# Designing a minibinder against ribosomal protein eS24

The target was eS24, a protein of the small ribosomal subunit, from the TACK group of archaea.

Target sequence: MQVKIESTKDNPLLKRKEVEFTIIQGPKDKTPQRLEVKKALAIEMQVSDDVVMVKRLQTKTGTNIAKGIANVYQSVAQAKIVEPEYICKRNSTPEKAKEEATA

Starting binder, 70 residues: SELEDVVDALMENYNYVRSEPGGDEERLYELMRWLVREMSRRDAEEVVRMIRRRGAPELAEMFRRVMEEQ

Co-folded model of the target and the binder:
């Protein structure tokens, strides 16, 4: 998958960067998984994937393009303070993702 | 603005609490307590006014109550 950062916006009070991004895949690729996108954004922005919270990921019907919004925090603790619980759970660390994969 | 983003975060958490049976109101208060400690009094009062303009007077009163407790 190819990740493109469309824009970033800093919020010093919330200690995060608000990121708009685009995912471009090959015509035969599957819909990108949230945790795959989280890791790809972390690599692109050179941060730990633990501080990346994918908020929205929406595939454009009939295309190989997905667009979304993510928040990149200074720390995991900050992310847990600011983000609603459901966002935190959907963006769980690899340990949580492994547990959910076996359920 | 920075304050608009704060209000957005508060509204998002508030709307989640309202939409989920047994929603975690404690997490919402934890966020509010953290914000009140990090913001000037002036900025916190502006956040209250902005929340009211967004049509969430109950959330605004919750935030004001936290301001008074801190």
């Amino acid at each position: 998958m190819q990740v493109k950062i469309e824009s970033t916006k800093d919020n010093p009070l919330l200690k995060r960067k608000e990121v708009e991004f685009t995912i471009i895949q090959g015509p035969k690729d599957k819909t990108p998984q949230r945790l795959e996108v989280k890791k790809a954004l972390a690599i692109e922005m050179q941060v730990s994937d633990d501080v990346v919270m994918v908020k929205r990921l929406q595939t454009k019907t009939g295309t190989n393009i997905a667009k979304g919004i993510a928040n990149v925090y200074q720390s995991v603790a900050q992310a847990k303070i600011v983000e609603p619980e459901y966002i935190c759970k959907r963006n769980s660390t690899p340990e949580k993702a492994k547990e959910e994969a076996t359920a | 603005s920075e304050l608009e983003d704060v209000v957005d975060a508060l509204m998002e958490n508030y709307n989640y609490v309202r939409s989920e049976p047994g929603g975690d109101e404690e997490r919402l208060y934890e966020l509010m307590r953290w914000l009140v400690r990090e913001m000037s009094r002036r900025d916190a009062e502006e956040v209250v006014r902005m929340i009211r303009r967004r049509g969430a007077p109950e959330l605004a009163e919750m935030f004001r109550r936290v301001m008074e407790e801190q």

The target site combined a hydrophobic patch (Leu13, Leu14, Ile81, Val82) with exposed backbone groups and charged neighbours, including Lys9, Arg16, Glu18, Lys55, Glu83 and Glu85. The binder met it mainly through helices 1 and 2.

All structures and outcomes here were computed, and none came from an assay. Each mutant was made from, and compared with, the baseline, meaning the best design so far.

## 1. Y16K+D24A+R27E+L31I

Predicted affinity was far lower for Y16K+D24A+R27E+L31I, and the mutant could not be placed reliably. In the baseline, binder Tyr16 lay against target Tyr86, Leu31 covered target Ile81 and Val82, and Arg27 hydrogen-bonded to the target backbone at Lys80 and Glu83. Loop residue Asp24 had no stable contact. Reversing a charge beside target Glu83 and Glu85 plausibly hurt, but no substitution was isolated.

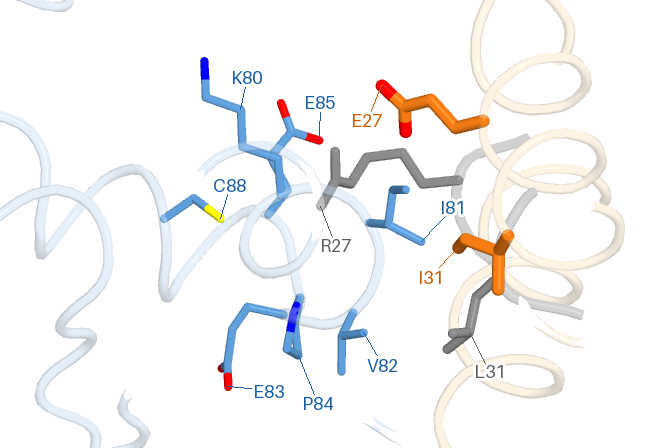
R27E and L31I near target Lys80 to Glu85, with old side chains gray, new ones orange and target residues blue. Here and below, any dashes link polar atoms that lie close in one sampled model; some don't hold up in repeat predictions, and the text doesn't count them.

## 2. E2R+E12S+L31R+L35Y

E2R+E12S+L31R+L35Y gave a large predicted loss and no dependable pose. Binder Glu2 had hydrogen-bonded to the backbone of target Leu13, and Glu12 had formed a salt bridge with target Lys55. On helix 2, Leu31 and, marginally, Leu35 had touched the hydrophobic patch. Losing the salt bridge or burying an arginine could each have been costly.

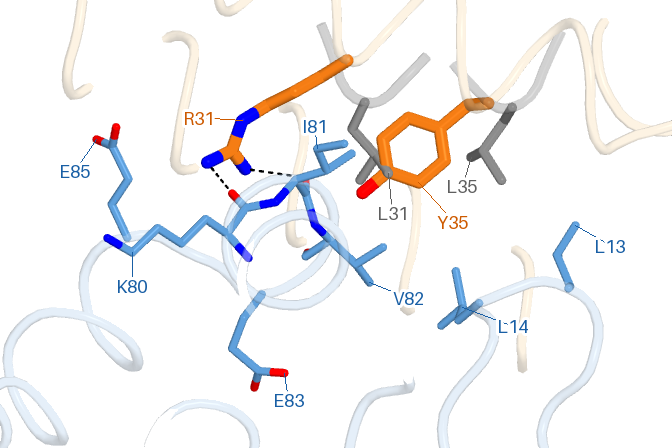
L31R and L35Y near target Leu13, Leu14, Ile81 and Val82.

## 3. D5E+L35V

D5E+L35V was predicted to be neutral and was not kept. On helix 1, the longer Glu5 paired with target Arg16 in place of Lys9, while remaining near the like-charged Glu18. Binder Val35 rested against target Leu13, which Leu35 had only grazed.

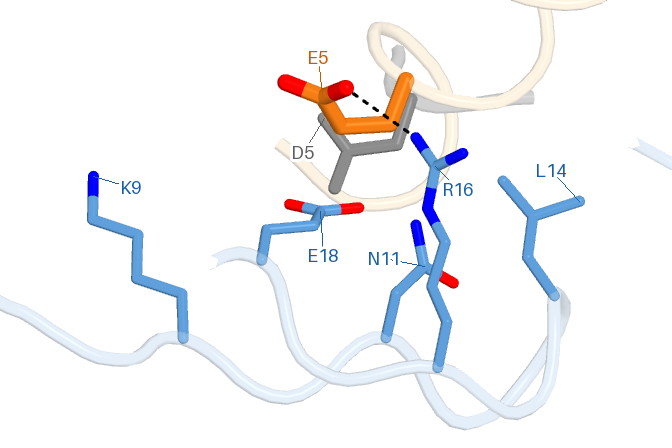
D5E near target Lys9, Arg16 and Glu18.

## 4. D5Y

D5Y made a poorer predicted binder, whose position was uncertain. Tyrosine could not reproduce the salt bridge from Asp5 to target Lys9, suggesting that this charged edge suited an acid better than a bulky ring.

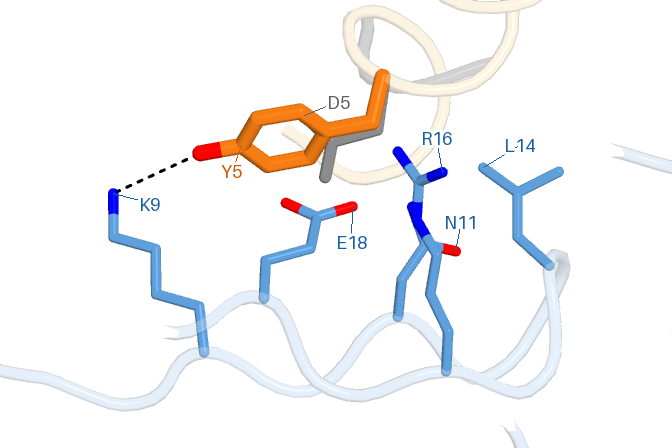
D5Y beside target Lys9, Asn11, Arg16 and Glu18.

## 5. R27Y

R27Y was predicted to be deleterious. Tyr27 still leaned on target Glu85, but the hydrogen bonds to the backbone of Lys80 and Glu83 disappeared. Arginine can donate to several carbonyls at once, and packing alone apparently did not compensate.

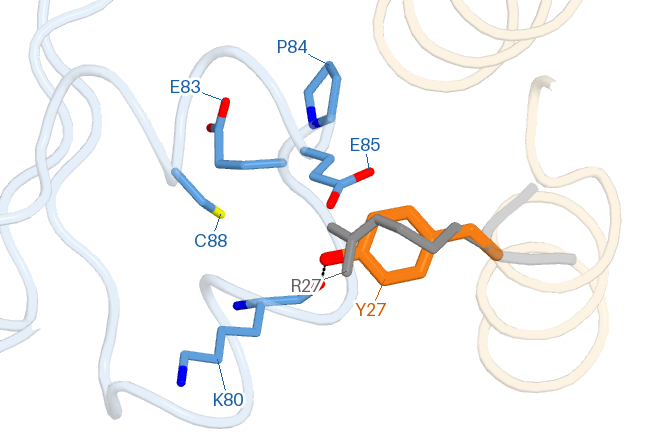
R27Y near target Lys80, Glu83 and Glu85.

## 6. D5L+Y16R+D24E+L31A

By the model, D5L+Y16R+D24E+L31A was much less likely to bind, and no clear pose emerged. The binder gave up its acid facing target Lys9, its ring against Tyr86 and most of the side chain covering Ile81 and Val82. These costs could not be separated.

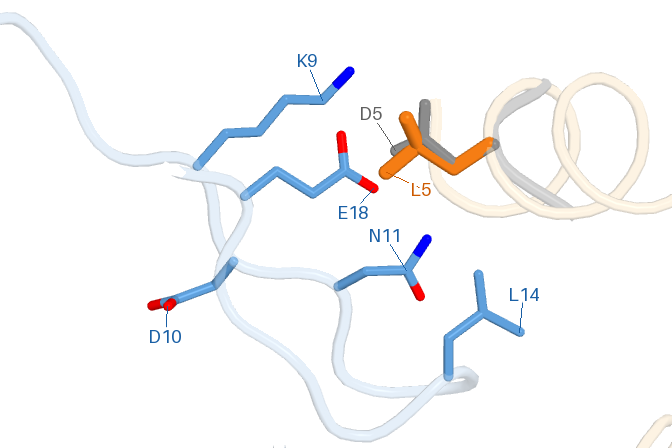
D5L near target Lys9 and Glu18, with the mutant laid onto the earlier design's pose.

## 7. D5L+V6T+N13I+Y16R

A large predicted loss followed D5L+V6T+N13I+Y16R, all on helix 1. Binder Val6 had nestled against target Leu13 and Leu14, and Asn13 had hydrogen-bonded to the backbone of target Val82. With Asp5 and Tyr16 also replaced and no trustworthy pose, the cause stayed unresolved. The starting design remained the baseline.

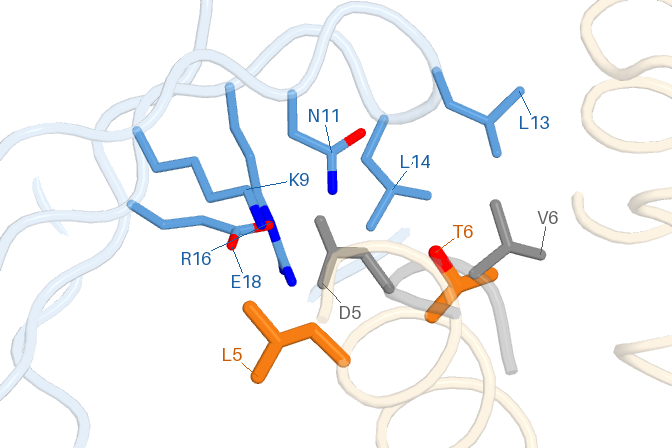
D5L and V6T near target Lys9, Leu13, Leu14 and Glu18.

## 8. W34Y

W34Y raised predicted affinity and became the baseline. On helix 2, Trp34 had spread across target Leu13, Leu14, Lys15, Gln78 and Ile81. Tyr34 kept the packing against Gln78 and Ile81 and added hydrogen bonds to Gln78 and the Leu13 backbone. Its hydroxyl probably satisfied polar groups at the rim of the patch, outweighing the smaller contact area.

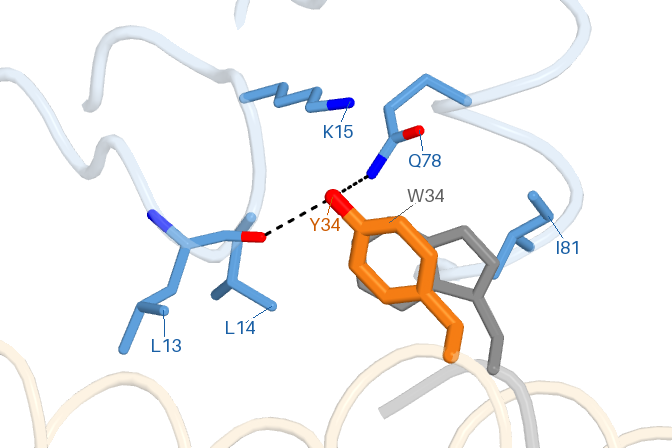
W34Y among target Leu13, Leu14, Lys15, Gln78 and Ile81.

## 9. Y34F+L35F

Y34F+L35F was a far poorer predicted binder and had no reliable pose. Phe34 lacked the hydroxyl needed to bond with target Leu13 and Gln78, while Phe35 added bulk where leucine had only brushed target Leu14. Lost hydrogen bonds, crowding or both may have been responsible.

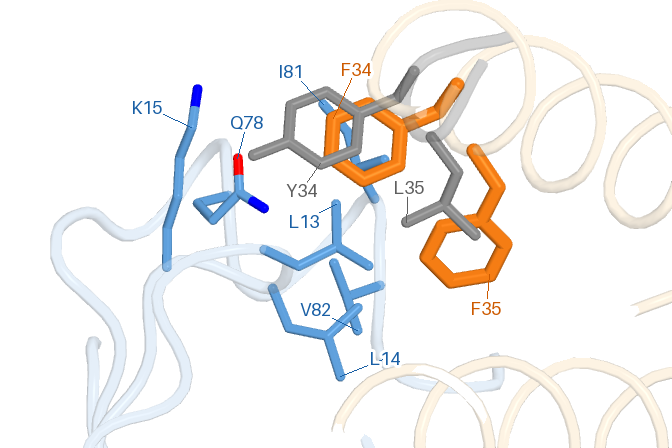
Y34F and L35F near target Leu13, Leu14, Gln78 and Ile81.

## 10. D5E+R52L

D5E+R52L produced a predicted gain, and both substitutions were carried forward. Glu5 again moved the salt bridge from target Lys9 to Arg16, and it packed against Glu18. Binder Arg27 also regained a contact with target Glu85 that had lapsed with W34Y. Position 52, on helix 3, had no stable target contact before or after. Since D5E had also appeared in a neutral pair, it could not take sole credit.

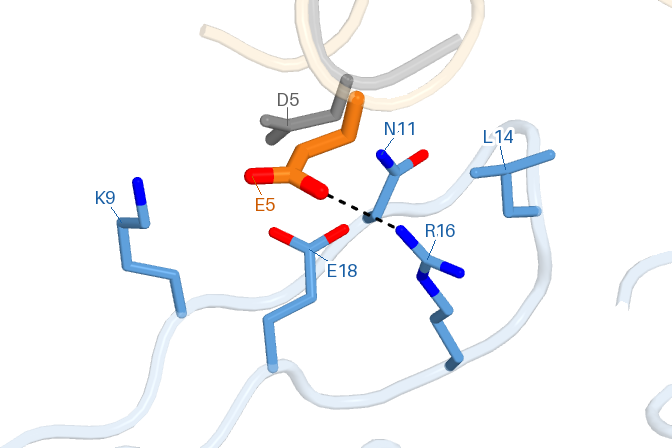
D5E beside target Lys9, Arg16 and Glu18.

## 11. V6A

V6A left predicted affinity about the same, so Val6 stayed. Alanine scarcely reached target Leu13 and Leu14, and binder Glu2 lost a backbone hydrogen bond to target Asn11. Binder Leu35 now settled against Leu13, perhaps offsetting these losses.

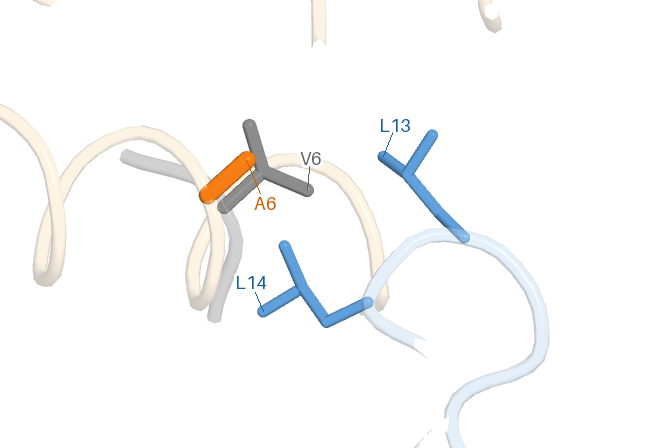
V6A beside target Leu13 and Leu14.

## 12. E69Q

E69Q was neutral in the model and was not retained. Neither side chain at this helix 4 position made lasting contact with the target, consistent with the lack of effect.

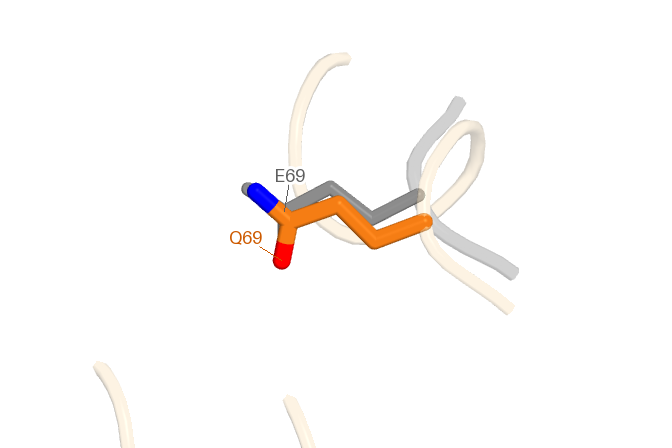
E69Q, with no target residue close enough to draw.

## 13. E5D+A9V+N15D+Y34Q

Predicted affinity was lower with E5D+A9V+N15D+Y34Q. Asp5 returned to target Lys9, Val9 reached target Leu14 and Val82 better than alanine had, and binder position 15 stayed out of contact. Gln34 kept a hydrogen bond to target Gln78 but lost the ring's packing and the bond to the Leu13 backbone. Those losses may have outweighed the added packing, although no substitution was tested alone.

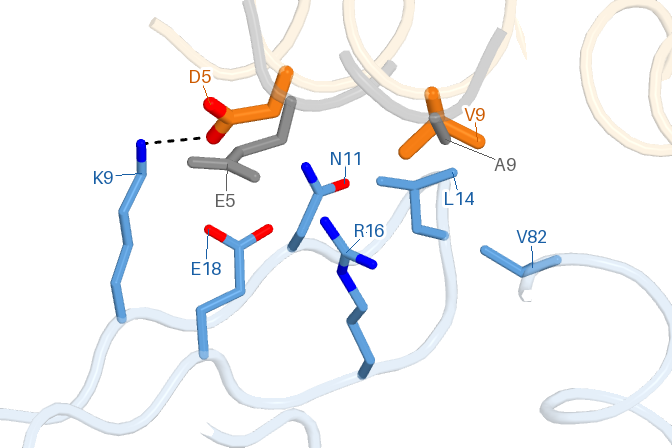
E5D and A9V near target Lys9, Leu14, Arg16 and Val82.

## 14. N13E

N13E was predicted to be strongly deleterious. Asn13 had bonded to the backbone of target Val82 and lain against Pro84. Glu13 instead bonded to the backbone of target Glu85, close to that residue's negative charge, and binder Glu2 lost contacts with target Asn11 and Pro12. Repulsion from this acidic stretch was a likely cause.

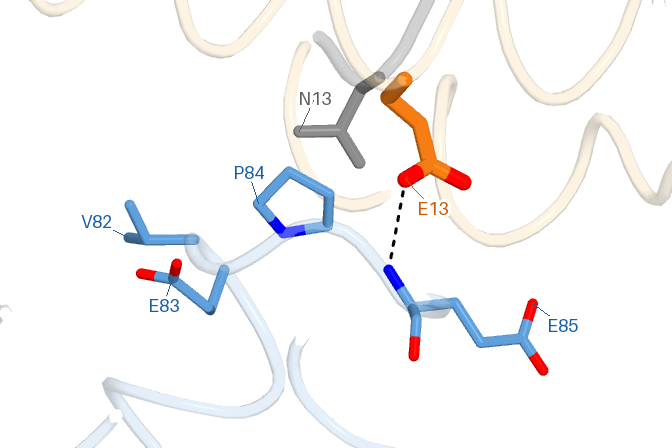
N13E near target Val82, Glu83, Pro84 and Glu85.

## 15. D8I+G23A+R65E+E68R

D8I+G23A+R65E+E68R was predicted to be beneficial and became the baseline. The substitutions lay on helix 1, in a loop and on helix 4, and none of these positions steadily touched the target before or after. The contacts therefore did not explain the gain, though an effect on the binder's own fold was possible.

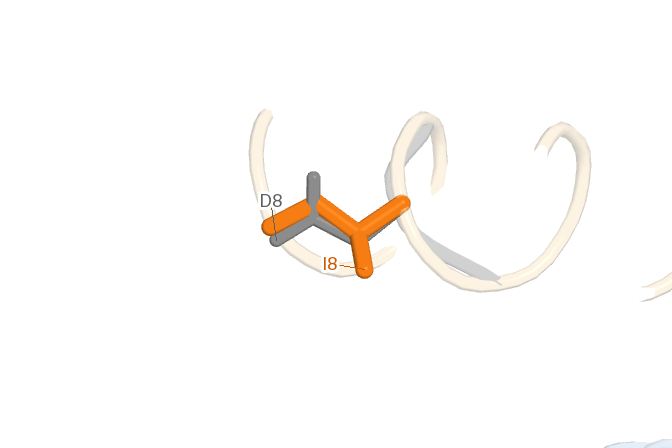
D8I, with no target residue near enough to be shown.

## 16. N13M

N13M brought no appreciable change in predicted affinity and was not adopted. Met13 kept the packing against target Pro84 but lost the hydrogen bond to Val82. Meanwhile, binder Glu12 gained a hydrogen bond to target Tyr86, and Tyr16 reached Pro84. The Val82 bond thus seemed replaceable, supporting charge as the problem with N13E.

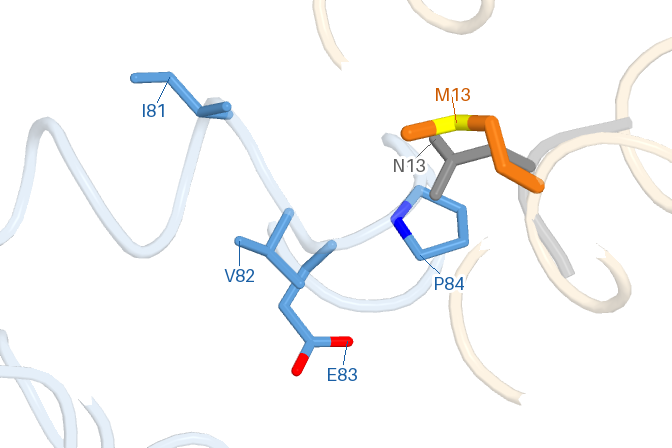
N13M near target Ile81, Val82, Glu83 and Pro84.

## What the predictions favored

The best design was mutant 15, a far better predicted binder than the start. It carried D5E+D8I+G23A+W34Y+R52L+R65E+E68R, and its interface was modelled with confidence.

Final sequence: SELEEVVIALMENYNYVRSEPGADEERLYELMRYLVREMSRRDAEEVVRMILRRGAPELAEMFREVMREQ

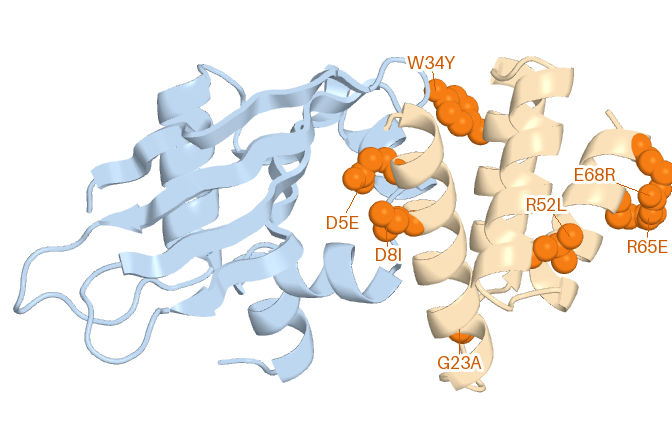
The final complex, with the target pale blue, the binder pale orange and side chains differing from the start as orange spheres.

The predictions favored hydrophobic cover for the target's patch, bordered by hydrogen bonds and salt bridges. The clearest preferences were tyrosine at binder position 34, bonding to target Gln78 and the Leu13 backbone, and arginine at 27, bonding to the backbone of Lys80 and Glu83. An acid suited position 5, where glutamate reached target Arg16.

Binder Leu31 covered target Ile81 and Val82, Tyr16 met Tyr86, Glu12 paired with Lys55, and Glu2 and Met39 contacted Leu13. None was varied alone, so keeping them was prudent but unproven. Binder position 6 tolerated valine or alanine, and position 13 the uncharged asparagine or methionine.

The predictions argued against glutamate at 13, beside the target's acidic stretch, and against tyrosine at 5 or 27. Less directly, combined substitutions warned against replacing Leu31 or giving up the hydroxyl or ring of Tyr34.